Researcher: The target is a DUF1540 domain-containing protein from Clostridiaceae: MPNLSCGVDNCAYNQNDMCSLNSIKVNGSFANHSEATCCGSFVEKGGFTNAAVDMGPAEPATSVACEAEKCCYNKNCKCHAESIDISGDYAQHQDNTECSTFRQE

The starting design is a 67-residue minibinder: PSVPEVMRAVVRRLERELGRFRVRVLEVYPEMLLYRLRRRRDGRILVVKVARSVELGKIYITVRPRQ

A model of the two together, with the target as the first chain:
Amino acid sequence: MPNLSCGVDNCAYNQNDMCSLNSIKVNGSFANHSEATCCGSFVEKGGFTNAAVDMGPAEPATSVACEAEKCCYNKNCKCHAESIDISGDYAQHQDNTECSTFRQE
Amino acid sequence: PSVPEVMRAVVRRLERELGRFRVRVLEVYPEMLLYRLRRRRDGRILVVKVARSVELGKIYITVRPRQ
Repeated sequence: MPNLSCGVDNCAYNQNDMCSLNSIKVNGSFANHSEATCCGSFVEKGGFTNAAVDMGPAEPATSVACEAEKCCYNKNCKCHAESIDISGDYAQHQDNTECSTFRQE
Repeated sequence: PSVPEVMRAVVRRLERELGRFRVRVLEVYPEMLLYRLRRRRDGRILVVKVARSVELGKIYITVRPRQ
């Protein structure tokens, strides 16, 4: 499982640059660039209080399902990178986020 | 409005505010466009993404500086 660094401070699951979800999904089946990927698990802070109820202690090791099949770290729709970075300053929707570690072979 | 119409409006606004850009189309999908804009005056790069949310039907815009 990769170590996840999350710079999306406006995500309800972000705690100290880590994710409180045990697993996340990266979207972008056709992506050729990191900007065409996104975190499909993103929930905006303050948008819906029910999403915040599922937050627990965040850990750096996170299971990452990934649709971006062109990424060299993607094997069988799972990320095998040692570490990944999800970014998206002031995100209001998942489309405002991206996997910055995406790399096409 | 359509994703292409919104992208054109975003680029026009960026050019009014920041100057002229050379536009390169990076990715084209039914409900998403990704452009790279290089400012002609100094070579500064912006990457612009316009995408329609499947679940909400709303269009979201991201503008990110790059090297």

Where do they meet?

Modeller: The binder's four strands face target loops and helices, around F30 to A36 and H93 to E98. The site combines aromatic rings, accessible backbone and the acidic E35, D95 and E98. All structures and binding effects here come from computed models of the complex, not from measurements.

Researcher: What does E27S do in the binder's first strand?

Modeller: It scores below the starting design. E27 rests against target A31 and N32, and hydrogen-bonds to the backbone of N32 and H33 and to the H33 side chain. Serine only grazes H33, probably being too short to reach the rest. E27 stays.

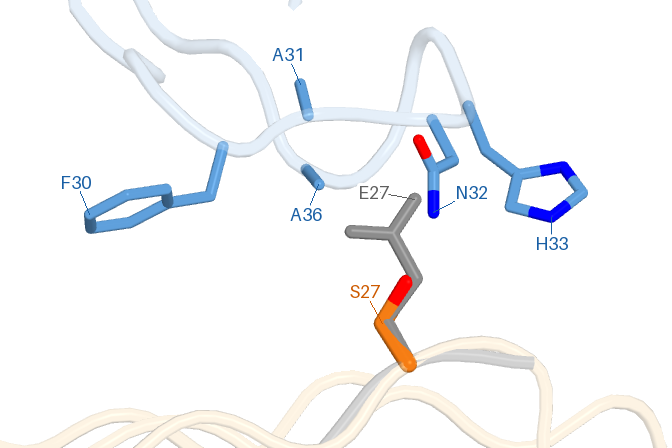
E27S is shown near target F30, A31, N32, H33 and A36, with the old side chain gray, the new one orange and target residues blue. Here and below, any dashes link polar atoms that lie close in one sampled model; the text counts only contacts that most of the models share.

Researcher: And R66A, near the binder's C-terminus?

Modeller: That is predicted to weaken binding greatly. R66 forms salt bridges with target E35 and E98, while alanine makes no lasting contact. Binder R64 picks up a bridge to E35, apparently too little to compensate, so R66 stays.

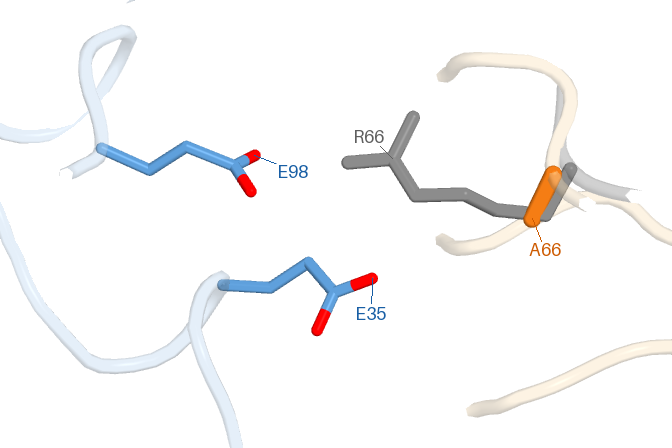
R66A is shown with target E35 and E98.

Researcher: What about A51T in the third strand?

Modeller: It is computed to be favorable and becomes the incumbent, the design that further mutations build on. Threonine keeps alanine's packing against target D95 and adds a hydrogen bond, a hydroxyl being a natural partner for aspartate. Binder K49 also gains a hydrogen bond to the target's T97 backbone, though binder S53 loses its bond to target H93.

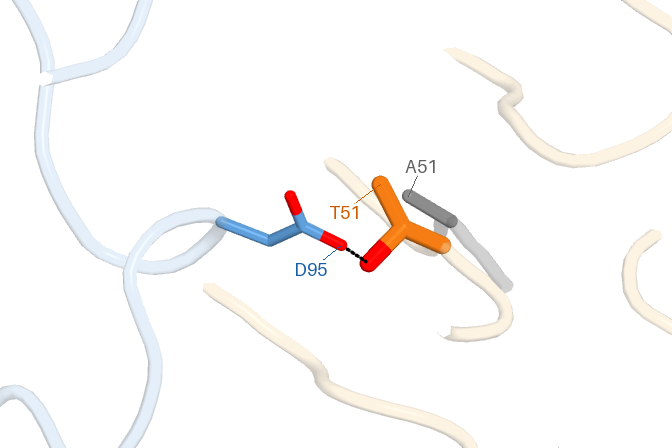
A51T is shown beside target D95.

Researcher: How does E27Y fare?

Modeller: This mutant scores far below the incumbent. Tyrosine lies against target F30, A31, N32 and A36 but makes none of glutamate's hydrogen bonds, and binder Y29 loses its bond to the F30 backbone. Together with serine, this suggests that the position needs both reach and suitably placed hydrogen-bond acceptors.

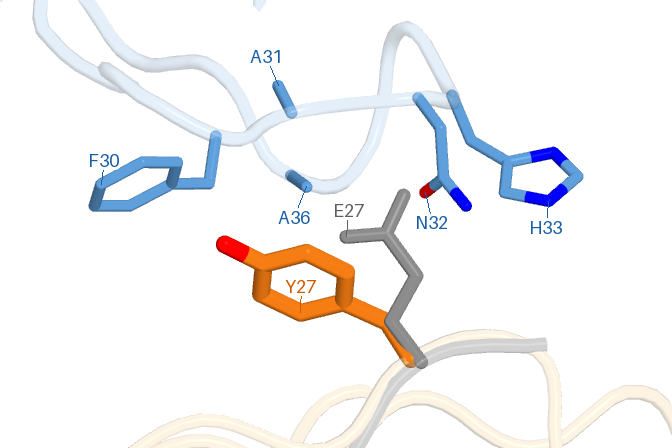
E27Y is shown with target F30, A31, N32, H33 and A36.

Researcher: What happens with E31R, in a binder loop?

Modeller: It is expected to enhance affinity and is carried forward. Neither side chain touches the target steadily, so contacts do not explain the gain. Replacing a negative charge with a positive one might suit the acidic site at a distance.

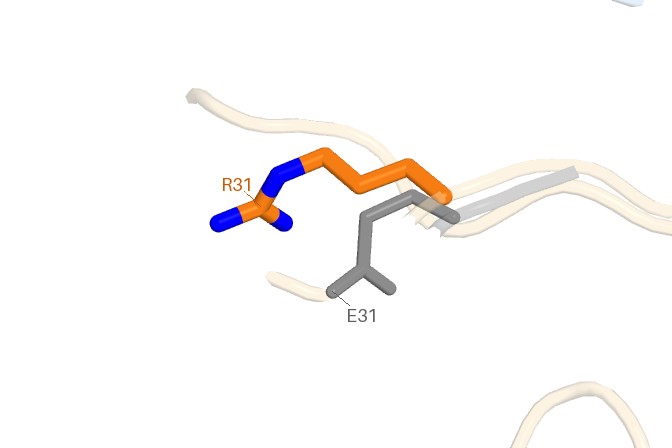
E31R is shown, with no target residue close enough to draw.

Researcher: And the loop mutation E55D?

Modeller: Predicted binding is essentially unchanged. The shorter aspartate still hydrogen-bonds to target H93 and also nestles against it, with no evident benefit. The incumbent keeps E55.

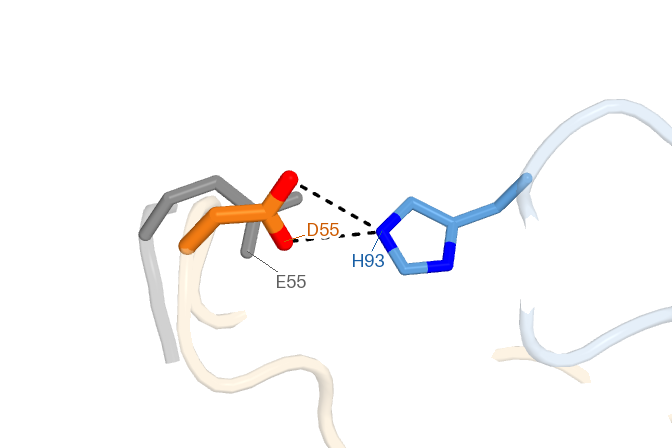
E55D is shown beside target H93.

Researcher: What if T51A, V54E, E55D and K58P come together?

Modeller: The combination is computed to be unfavorable and is dropped. Alanine gives up the hydrogen bond to target D95, binder K49 loses target T97, and binder D55 no longer holds target H93, although binder S53 regains it. Positions 54 and 58 have no stable target contact before or after. Losing threonine plausibly contributes, but the mutations cannot be separated here.

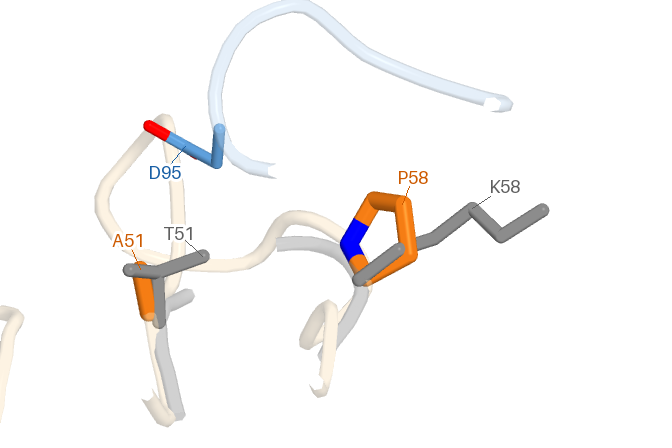
T51A and K58P are shown with target D95.

Researcher: How about Y29E, M32L, L56D and I59F?

Modeller: Together they are predicted to strengthen binding, giving a new incumbent. Binder E29 still touches target F30 but lacks tyrosine's bond to its backbone. Binder L32 sits against target A36 as methionine did, and positions 56 and 59 remain out of steady contact. Meanwhile, binder E27 gains a hydrogen bond to the target's N32 side chain and trades packing on H33 for A36, while binder E55 loses its bond to target H93. The adjustment around E27 may help, but no single mutation can take the credit.

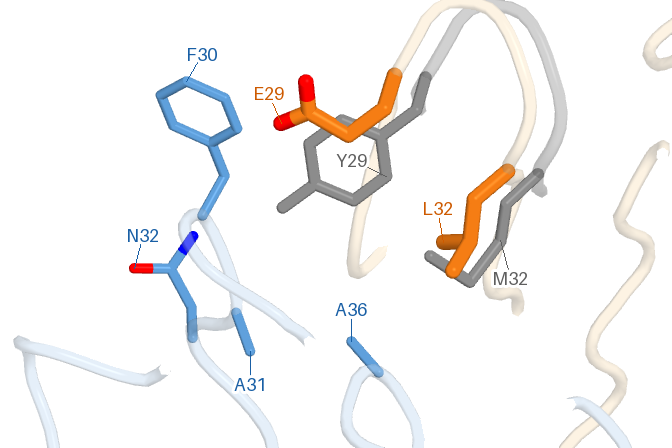
Y29E and M32L are shown with target F30, A31, N32 and A36.

Researcher: What comes of E27Q, L34K, V47I and T51Y?

Modeller: This mutant scores far below the incumbent and cannot be placed reliably on the target. It alters E27's hydrogen-bond network, L34's packing against target H33 and E35, V47's contact with E35, and T51's bond to target D95. Any of these changes could be responsible.

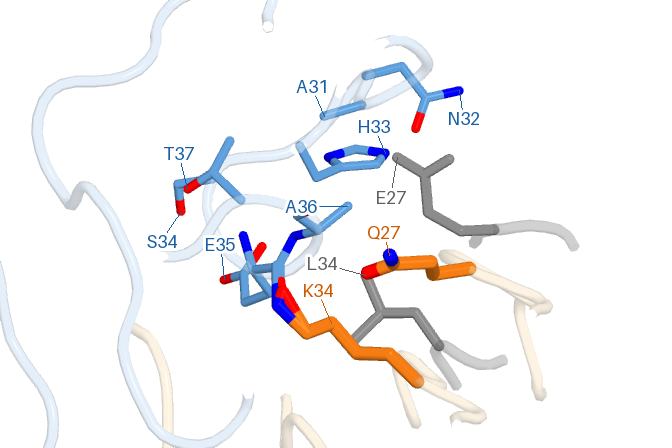
E27Q and L34K are shown with target residues A31 through T37.

Researcher: And K49E alone, in the third strand?

Modeller: It is expected to reduce affinity sharply, and the modelled binding arrangement becomes uncertain. Lysine donates hydrogen bonds to the backbone of target E35, D95 and T97, linking both halves of the site. Glutamate cannot donate those bonds and is probably repelled by the nearby acids. K49 stays.

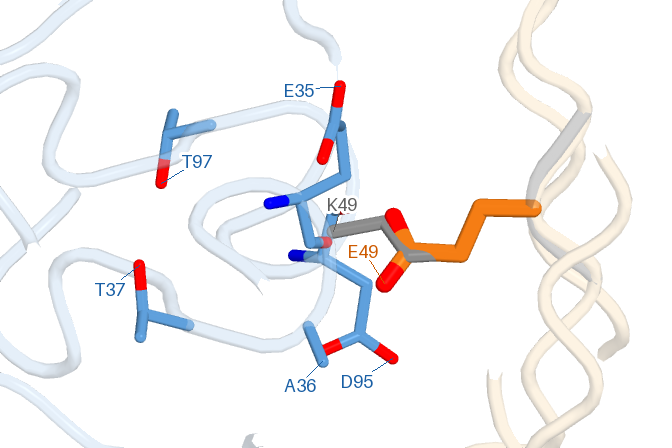
K49E is laid onto the earlier design's pose, with target E35, A36, T37, D95 and T97.

Researcher: What does I61V do in the fourth strand?

Modeller: It scores level with the incumbent, which is retained. Both side chains merely brush target N96, so there seems to be little contact to lose.

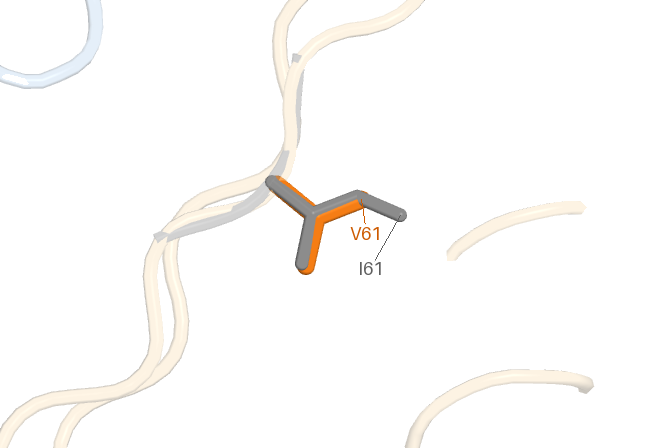
I61V is shown, with no target residue near enough to draw.

Researcher: What about L34Q in the second strand?

Modeller: That is computed to be strongly unfavorable, leaving no dependable model of the complex. Leucine fits against target H33 and E35, and even these polar residues offer a ring face and methylene groups for nonpolar packing. Glutamine probably suits that surface poorly, so L34 stays.

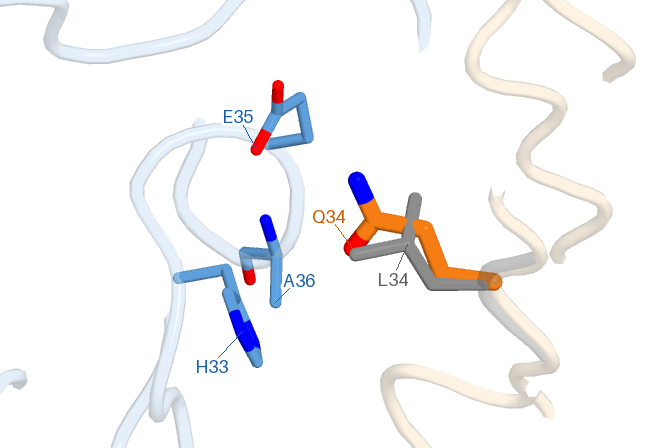
L34Q is laid onto the earlier design's pose, with target H33, E35 and A36.

Researcher: And P4E, P30R, T51A and F59I together?

Modeller: They are predicted to weaken binding and are not kept. Of these positions, only 51 steadily touches the target, and alanine again loses the hydrogen bond to D95. Binder K49 exchanges the target's T97 backbone for that of T37, and binder E55 gains a bond to target Q94. T51A is a likely contributor, though the other mutations may matter.

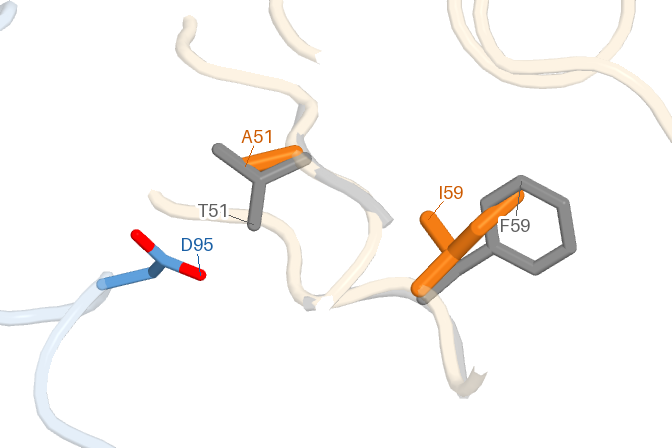
T51A and F59I are shown with target D95.

Researcher: How does A9E, in the binder's helix, compare?

Modeller: Expected affinity stays about the same. Neither residue engages the target, and the incumbent keeps alanine.

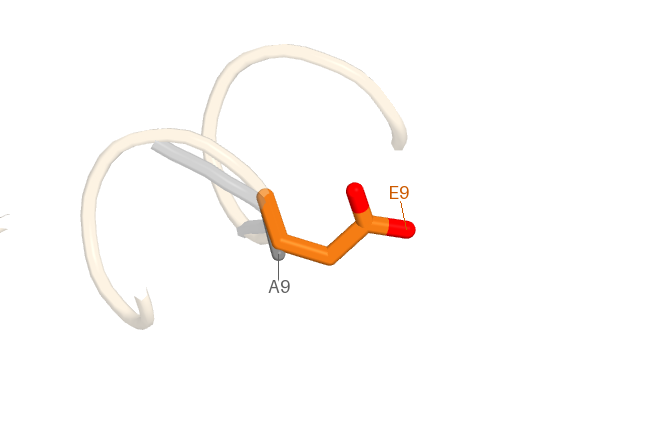
A9E is shown, with no target residue within drawing range.

Researcher: And I61R?

Modeller: It is computed to be roughly neutral, so I61 remains. Arginine, like isoleucine, only skims target N96 and finds no salt bridge. Added positive charge evidently does not help everywhere.

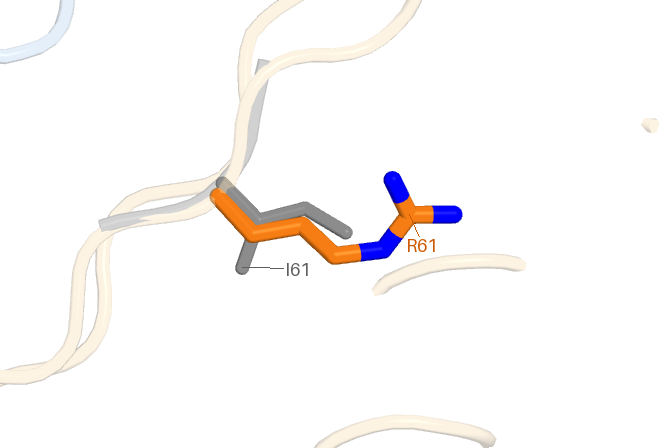
I61R is shown, with no target residue close enough to include.

Researcher: What does T51Q do?

Modeller: A large loss of affinity is expected, so threonine stays. Glutamine still touches target D95 but does not hydrogen-bond to it, and binder K49 loses the target's T97 backbone. The longer side chain may fit this spot poorly.

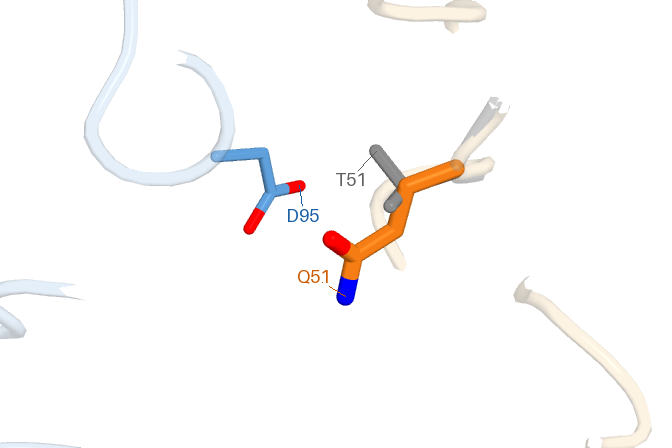
T51Q is shown beside target D95.

Researcher: And T51N?

Modeller: It scores far below the incumbent. Asparagine preserves both packing and hydrogen bonding with target D95, so that bond alone cannot explain threonine's advantage. Binder K49 again loses target T97, as it does with alanine or glutamine here. Threonine's compact, beta-branched shape may hold the strand so that both interactions can form.

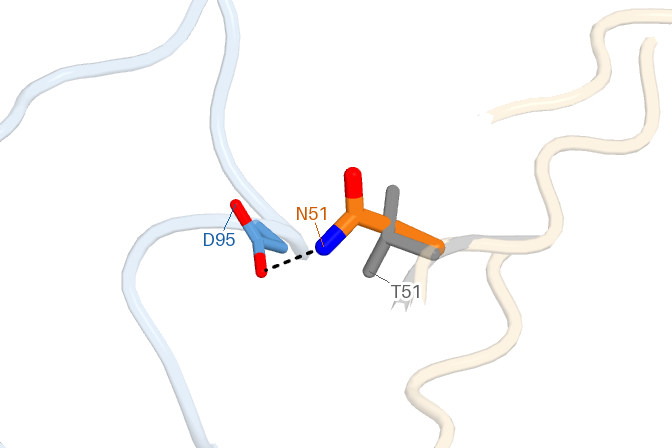
T51N is shown beside target D95.

Researcher: Which design is best overall?

Modeller: The one carrying Y29E, E31R, M32L, A51T, L56D and I59F, which scores far above the start and has a confidently predicted interface: PSVPEVMRAVVRRLERELGRFRVRVLEVEPRLLLYRLRRRRDGRILVVKVTRSVEDGKFYITVRPRQ

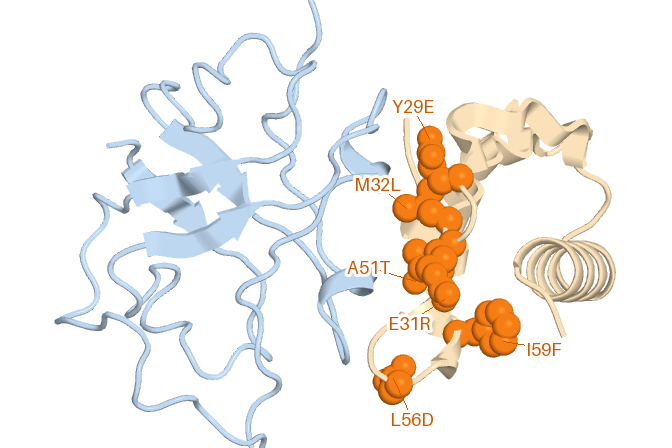
The final complex is shown with the target pale blue, the binder pale orange and side chains that differ from the start as orange spheres.

Researcher: What does this target want from a binder?

Modeller: The predictions favor glutamate at binder position 27 to hydrogen-bond with target N32 and H33, lysine at 49 for the backbone of target E35, D95 and T97, and arginine at 66 to pair with target E35 and E98. They also favor nonpolar leucine at 34 and, specifically, threonine at 51 against target D95. Binder L26, E29, L32, V47, Y60 and T62 complete the interface, though their individual contributions are unresolved. Arginine is preferred to glutamate at 31 without steady contact, while 9, 55 and 61 tolerate the single mutations tried.

The predictions argue against serine or tyrosine at 27, glutamine at 34, reversing the charge at 49, removing it at 66, or assuming that any polar side chain can replace threonine at 51.